Mutations in a nanobody designed against a ferredoxin

The starting design is a 118-residue nanobody (VHH) that sets all three CDRs against a largely acidic patch of loops and helix on a ferredoxin from Ignavibacteriota. Every structure and outcome here is a computed prediction, not a measurement.

Target sequence: MPWIITRLCADCQDTACVKVCPVDCIYGLTVDDSNYRKQLFIHPEECINCAACEPECPWGAIFEDAATPEIFKEDIEINAKIFEAHPKEEFTTTPEPIKTHPSPEEIEENYKKWGYQK

Starting binder, numbered sequentially along the chain: QVQLVESGGGLVRPGGSLRLSCAASGSDLSRYIMGWYRQAPGKQRELVARIGSLGYTNYADSVKGRFTISRDNAKNAVYLQMNSLKPEDTAVYYCNAYKGLKPDNDYWGQGTQVTVSS

Here is the predicted structure of the unmutated complex.
């Protein structure tokens, strides 16, 4: 089952997950596109399903496909679609972090932003 | 080894139509992103149209509304229907297929000439 990054990553982008991916398949988009949130994405064809990235995200944004919360099910398709919508030159494996080391309060505020109950 | 073979190029008058075909052999390309690029003499190669494994399409602005990309996974083929052709569409057209963003699954055909001239 592939792993995906949900909208819980949007405008957060800690990037710790990038460092632990053994195949470097976690990407940021380097151009602006209003159809896609500012977050990281896991390439579904490159992912080897090792799960190493999931515990590294302090925002709890990374899920296995089958375990993805219902409110985020559309993010599964979005994680695949972005790599078809943009050429390879518009992706980076060295994205800049936005919010690192969040407090428990910041994480809870992000959950509330998206209506997510862990 | 994957091989891509283009066909359907030729000479056509302005306003005319051509249909390019790209047949793939050596591997099933159903999970690949496939596309057409073109290169006119003295110019850089540019994207014309791209179609993903999920069926999403992307077109260069200069061809939108005139060109249509499609694929037939059962035949391991991709097509470009080119309508309302203009002299500025004159170029060598190359078929491309890639899977993932790494270079090791990125394949190109030899090209087919399209000439739009009175």
């Amino acid at each position: 089952m592939p792993w995906i990054i949900t909208r819980l990553c949007a405008d957060c982008q800690d990037t710790a997950c990038v460092k632990v991916c053994p195949v470097d398949c976690i990407y940021g988009l380097t151009v602006d596109d209003s159809n896609y949130r500012k977050q990281l994405f896991i390439h579904p064809e490159e992912c080897i399903n090792c799960a190493a990235c999931e515990p590294e995200c302090p925002w709890g944004a990374i899920f296995e496909d089958a375990a993805t919360p219902e409110i985020f099910k559309e993010d599964i398709e979005i994680n695949a679609k972005i790599f078809e919508a943009h050429p390879k030159e518009e992706f980076t494996t060295t994205p800049e972090p936005i919010k690192t080391h969040p407090s428990p309060e910041e994480i809870e505020e992000n959950y509330k932003k998206w209506g997510y109950q862990k | 080894q994957v091989q891509l073979v283009e066909s359907g190029g030729g000479l056509v008058r302005p306003g005319g139509s051509l249909r390019l075909s790209c047949a793939a052999s050596g591997s099933d390309l159903s999970r690949y992103i496939m596309g057409w690029y073109r290169q006119a003499p003295g110019k850089q190669r540019e994207l014309v149209a791209r179609i993903g494994s999920l069926g999403y399409t992307n077109y260069a602005d200069s061809v939108k509304g005139r060109f249509t990309i499609s694929r037939d996974n059962a035949k391991n083929a991709v097509y470009l229907q080119m309508n309302s052709l203009k002299p500025e569409d004159t170029a060598v057209y190359y078929c491309n297929a890639y899977k993932g963003l790494k270079p090791d699954n990125d394949y190109w055909g030899q090209g087919t000439q399209v000439t739009v001239s009175s």

In the binder's CDR3, Leu101 nestles among target Tyr27, His43, Phe83, Lys88 and Phe91. Binder Lys102 forms a salt bridge with target Glu46 and hydrogen bonds to Tyr27 and the backbone of Val23 and Asp24. CDR2 gathers around target Glu84, while CDR1 reaches target Glu45 and Glu84. This design begins as the current lead.

1. What would you expect tyrosine 98 to phenylalanine, with aspartate 106 to glycine, to do to binding? Result: They are predicted to weaken it greatly. Binder Tyr98 lies against target Lys88, and binder Asp106 pairs with that lysine's charge. The candidate cannot be placed reliably, but losing both the hydroxyl and the carboxylate plausibly loosens this hold.

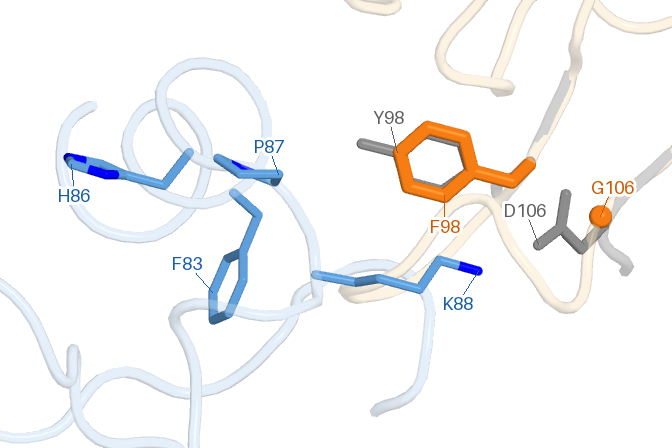
Tyrosine 98 to phenylalanine and aspartate 106 to glycine, overlaid on the earlier pose, with old side chains gray, new ones orange and target residues, including Lys88, blue. Here and below, any dashes link polar atoms that lie close in one sampled model; the text counts only contacts that most of the models share.

2. Would arginine 50 to lysine, with lysine 102 to isoleucine, make a stronger or weaker candidate? Result: Much weaker, the prediction suggests, with no dependable pose. Binder Arg50 hydrogen bonds to the backbone of target Glu84 and Ala85, which a shorter lysine may struggle to reach. Isoleucine lacks the charged tip that binder Lys102 offers target Glu46.

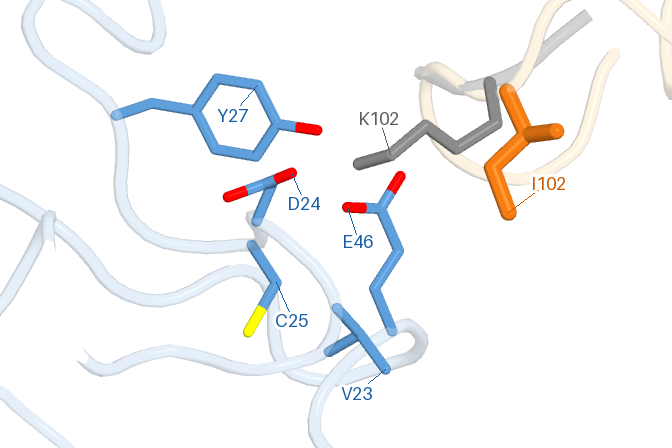
Lysine 102 to isoleucine, beside target Asp24, Tyr27 and Glu46.

3. Is arginine 31 to phenylalanine, with leucine 101 to methionine, likely to strengthen binding? Result: No, modelled binding weakens, and the placement is uncertain. Phenylalanine cannot reproduce binder Arg31's salt bridge with target Glu45, and flexible methionine may fit the target's aromatic pocket less snugly than leucine.

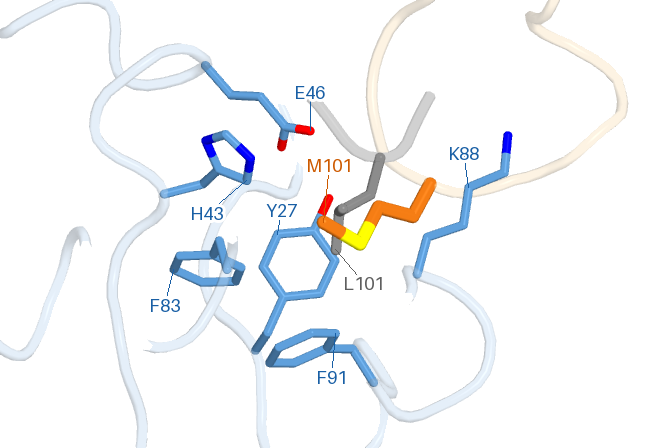
Leucine 101 to methionine, among target Tyr27, His43, Phe83 and Phe91.

4. How would tyrosine 56 to phenylalanine and tyrosine 98 to phenylalanine change the interaction? Result: They are expected to weaken it. Both rings remain, but the hydroxyl that would link binder Tyr56 to target Glu77 goes, as does that of binder Tyr98, whose side chain meets target Lys88. No trustworthy pose shows which loss matters.

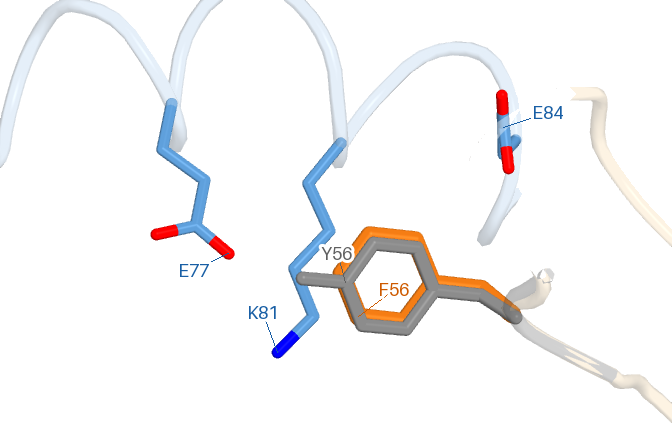
Tyrosine 56 to phenylalanine, overlaid on the earlier pose near target Glu77 and Lys81.

5. Does serine 53 to histidine, with tyrosine 56 to glutamate, lose or gain affinity relative to the current lead? Result: It gains predicted affinity, and both mutations carry forward. Binder His53 trades serine's side-chain hydrogen bond with target Glu84 for one with Glu45, keeping its backbone bond. Binder Glu56 gives up target Glu77 but gains a salt bridge with Lys81 and a backbone hydrogen bond to Glu84, while binder Leu54 now meets target Ala80. Charge pairing may help, though neither mutation is tested alone.

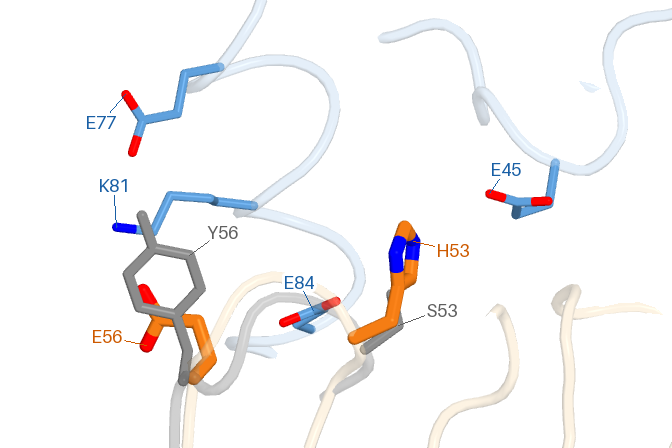
Serine 53 to histidine and tyrosine 56 to glutamate, with target Glu45, Glu77, Lys81 and Glu84.

6. What might glycine 52 to aspartate and lysine 102 to arginine do to binding, if anything? Result: Weaken it sharply, by prediction, leaving the pose unresolved. Binder Gly52 only grazes target Glu84, so aspartate could bring like charges together. Arginine stays positive, but its broad head may not fit between target Asp24, Tyr27 and Glu46.

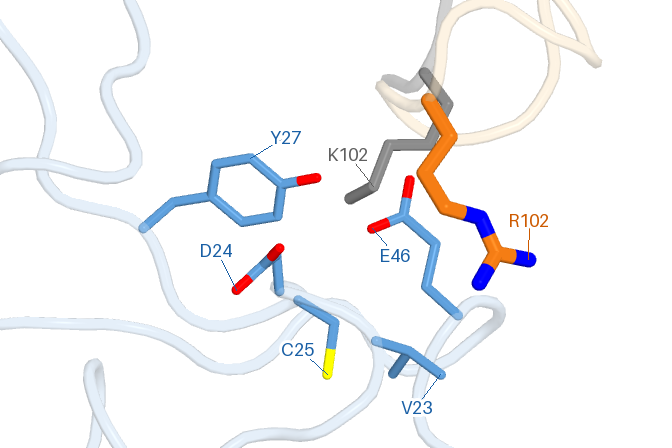
Lysine 102 to arginine, near target Val23, Asp24, Tyr27 and Glu46.

7. Would aspartate 28 to serine, with leucine 29 to isoleucine, bind more strongly or more weakly? Result: More strongly in the model, making this the current lead. Neither CDR1 position holds a steady target contact before or after, so contacts do not explain the gain. Less negative charge facing an acidic target is one possibility.

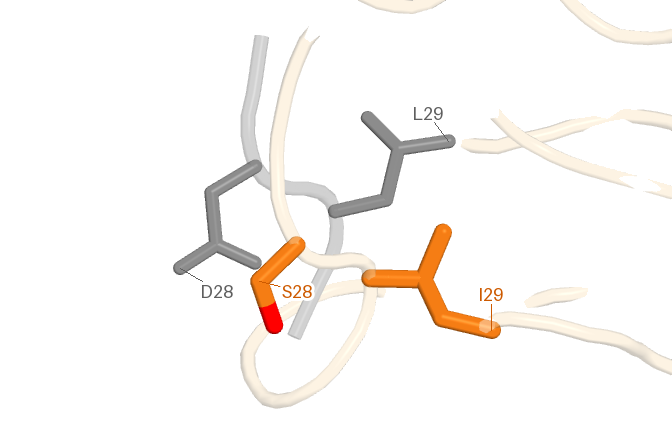
Aspartate 28 to serine and leucine 29 to isoleucine, with no target residue close enough to draw.

8. Are asparagine 58 to leucine and lysine 102 to methionine likely to strengthen binding? Result: No, predicted binding falls steeply, and no reliable pose emerges. Binder Asn58 merely brushes target Glu84 and Ala85. Methionine approaches lysine's length but cannot form its salt bridge with target Glu46, making it the likelier cause.

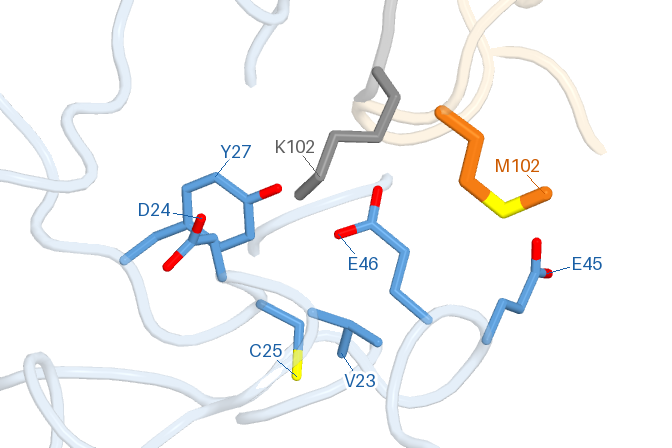
Lysine 102 to methionine, beside target Asp24, Tyr27, Glu45 and Glu46.

9. How would isoleucine 33 to leucine and asparagine 58 to glutamine affect the interaction? Result: They would greatly weaken it, according to the model. Binder Ile33 rests against target Glu84, which binder Asn58 also skims. Altered branching or extra length might crowd this spot, but the pose is uncertain and the contacts hardly explain so large a loss.

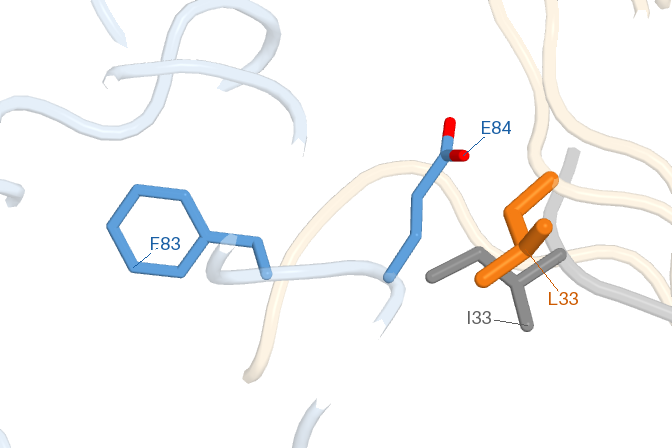
Isoleucine 33 to leucine, next to target Phe83 and Glu84.

10. Is affinity lost or gained with histidine 53 to lysine and tyrosine 98 to tryptophan? Result: Much predicted affinity is lost, along with a dependable placement. Binder His53 now holds target Glu84 through its backbone, which lysine could also do. Suspicion therefore leans toward tryptophan's bulk beside target Lys88.

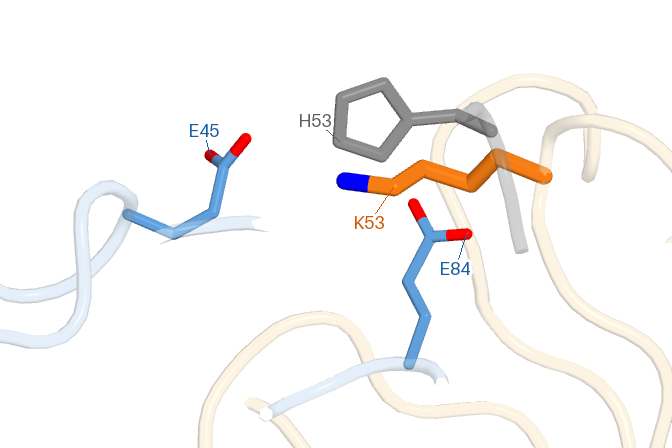
Histidine 53 to lysine, with target Glu45 and Glu84.

11. What would you expect from isoleucine 33 to glutamate with leucine 54 to methionine? Result: Far weaker computed binding, with no settled pose. Glutamate puts a negative charge where binder Ile33 touches target Glu84, inviting repulsion. Methionine may also disturb the fit that binder Leu54 has along target Ala80, Lys81 and Glu84.

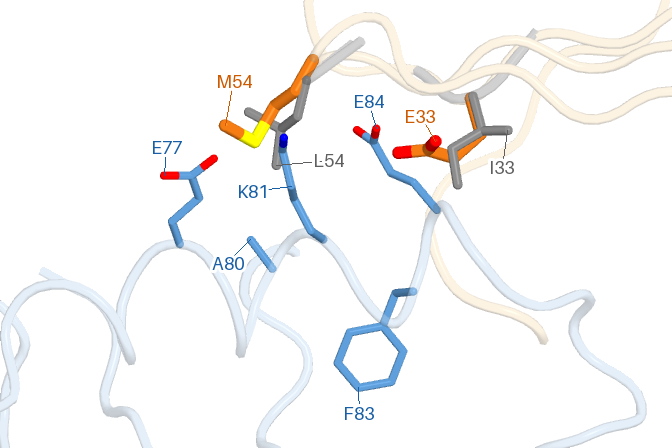
Isoleucine 33 to glutamate and leucine 54 to methionine, overlaid on the earlier pose by target Ala80, Lys81 and Glu84.

12. Would glycine 100 to histidine and lysine 102 to histidine give a stronger or weaker candidate? Result: Weaker, as modelled. Binder His100 leans on target Glu45 and Glu46, where glycine made little contact, and binder Asp104 gains a salt bridge with target Lys88. Binder His102 keeps the hydrogen bonds to target Val23, Asp24 and Tyr27 but loses the Glu46 salt bridge. The additions apparently cannot offset swapping lysine for a mostly neutral ring.

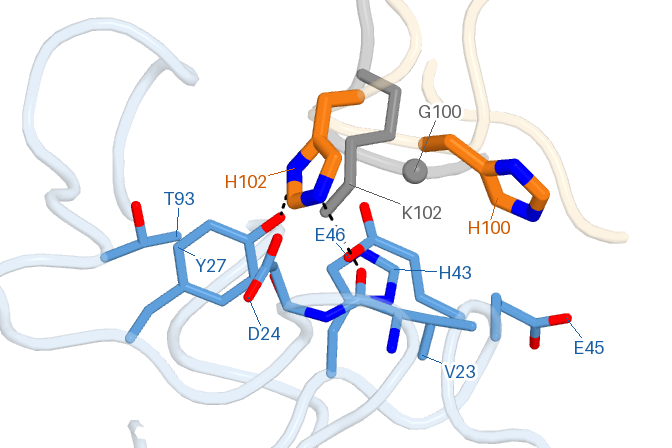
Glycine 100 to histidine and lysine 102 to histidine, among target Asp24, Tyr27, Glu45 and Glu46.

13. Is isoleucine 33 to leucine, with lysine 102 to tyrosine, likely to improve binding? Result: No, binding is predicted to be far weaker, and the pose is unclear. Tyrosine is bulky and uncharged, probably a poor substitute for lysine at target Glu46. Leucine may add to the loss by reshaping the contact with target Glu84.

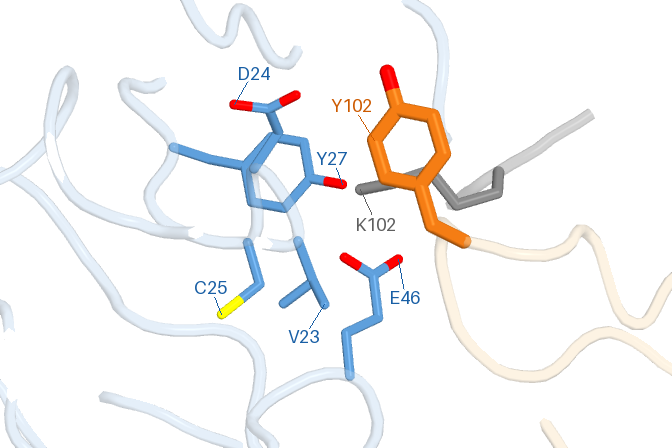
Lysine 102 to tyrosine, overlaid on the earlier pose near target Asp24, Tyr27 and Glu46.

14. How would isoleucine 33 to alanine and glycine 55 to arginine change the interaction? Result: They are predicted to strengthen it, and both join the current lead. Binder Ala33 no longer holds target Glu84, but binder Arg55 bonds to it through its own backbone. Framework residues Tyr37 and Leu47 now reach target Glu89 and Pro87, respectively. Meanwhile, binder Leu54 leaves target Ala80 and Lys81, and binder Lys102 loses a backbone bond to target Lys88. The smaller alanine may let the nanobody resettle, and arginine may suit the acidic surface, but their effects cannot be separated.

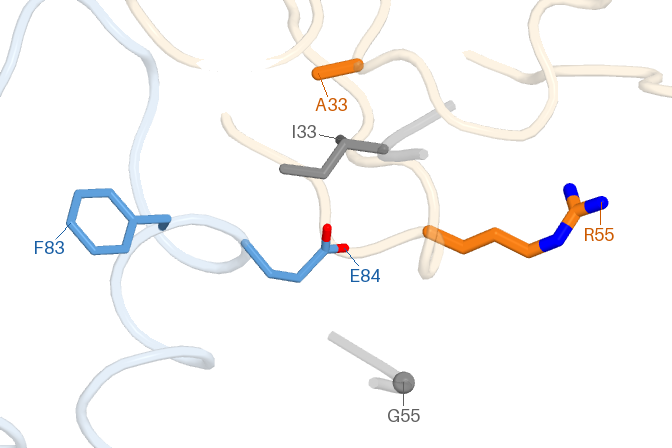
Isoleucine 33 to alanine and glycine 55 to arginine, beside target Phe83 and Glu84.

15. Does arginine 50 to histidine, with lysine 102 to histidine, lose or gain affinity? Result: It loses a great deal of modelled affinity. Binder His50 still touches target Pro87 but lacks arginine's hydrogen bonds to the backbone of Phe83, Glu84 and His86. Binder His102 retains the bond to target Val23, losing those to Asp24 and Tyr27 and the Glu46 salt bridge. Target Glu84 gains a bond from binder His53 but loses those from binder Arg55 and Glu56. Histidine seems too short and too weakly charged for these roles.

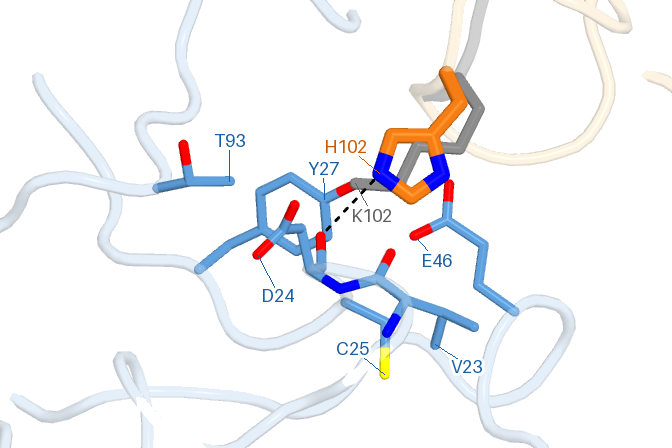
Lysine 102 to histidine, with target Val23, Asp24, Tyr27 and Glu46.

16. What should arginine 50 to valine and glycine 100 to arginine do to binding? Result: Weaken it severely, the model predicts, without giving a credible placement. Valine cannot supply binder Arg50's hydrogen bonds to the target backbone. Arginine may also be cramped where binder Gly100 just skirts target His43 and Glu46.

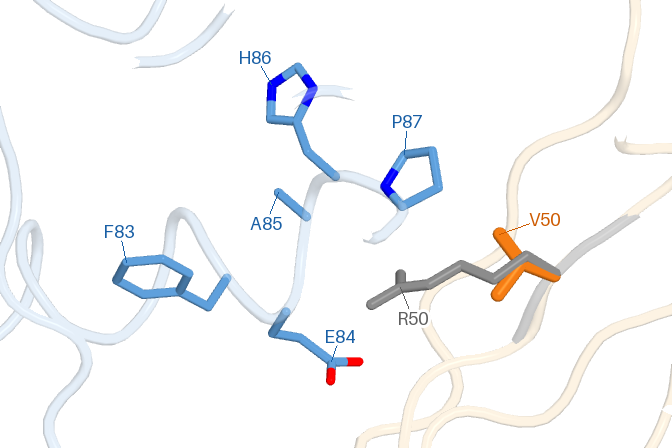
Arginine 50 to valine, overlaid on the earlier pose along target Phe83 through Pro87.

17. Would histidine 53 to asparagine, with lysine 102 to methionine, be stronger or weaker? Result: Much weaker by prediction, with the pose in doubt. Asparagine could keep binder His53's backbone bond to target Glu84, so removing the charge facing target Glu46 again seems the better explanation.

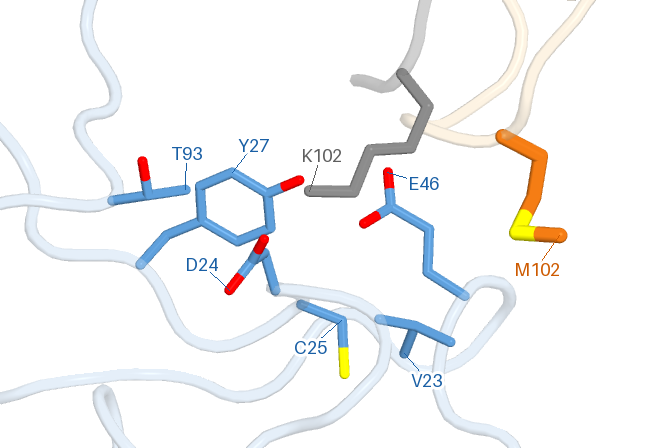
Lysine 102 to methionine, near target Val23, Asp24, Tyr27 and Glu46.

The best design overall is candidate 14, which carries Ser28, Ile29, Ala33, His53, Arg55 and Glu56. It is predicted to bind far better than the starting design, with moderate confidence in its modelled interface.

Final sequence: QVQLVESGGGLVRPGGSLRLSCAASGSSISRYAMGWYRQAPGKQRELVARIGHLRETNYADSVKGRFTISRDNAKNAVYLQMNSLKPEDTAVYYCNAYKGLKPDNDYWGQGTQVTVSS

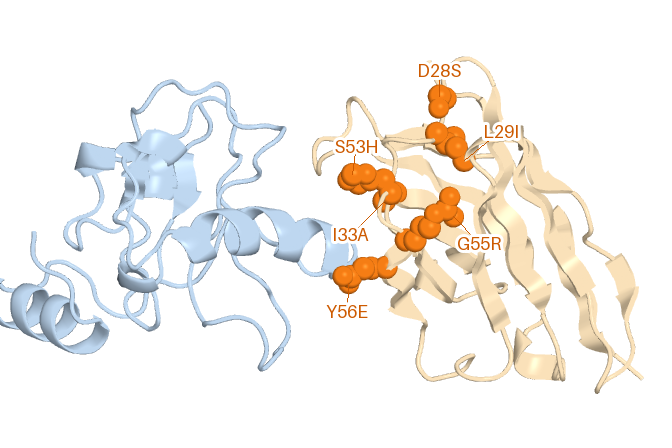
The whole final complex, target pale blue and binder pale orange, with side chains that differ from the start as orange spheres.

Because mutations come in pairs, the preference at any single position is an inference. In CDR3, the predictions favor Lys102 facing target Glu46, hydrophobic Leu101 in the aromatic pocket, and Tyr98 and acidic Asp106 around target Lys88. Elsewhere on the binder, they favor Arg31 opposite target Glu45 and the long hydrogen-bond donor Arg50 against the target backbone at Phe83, Glu84 and His86. Binder His53, Leu54, Arg55 and Glu56 cradle target Glu84 with their backbone, and a small Ala33 accompanies added framework contact with target Pro87 and Glu89.

The predictions disfavor acidic side chains at binder positions 33 and 52, close to target Glu84, as well as bulk at binder position 100 and replacements for binder Arg50 or Tyr98. Most consistently, they disfavor replacing binder Lys102: every candidate that does so fares worse, even when arginine preserves the charge.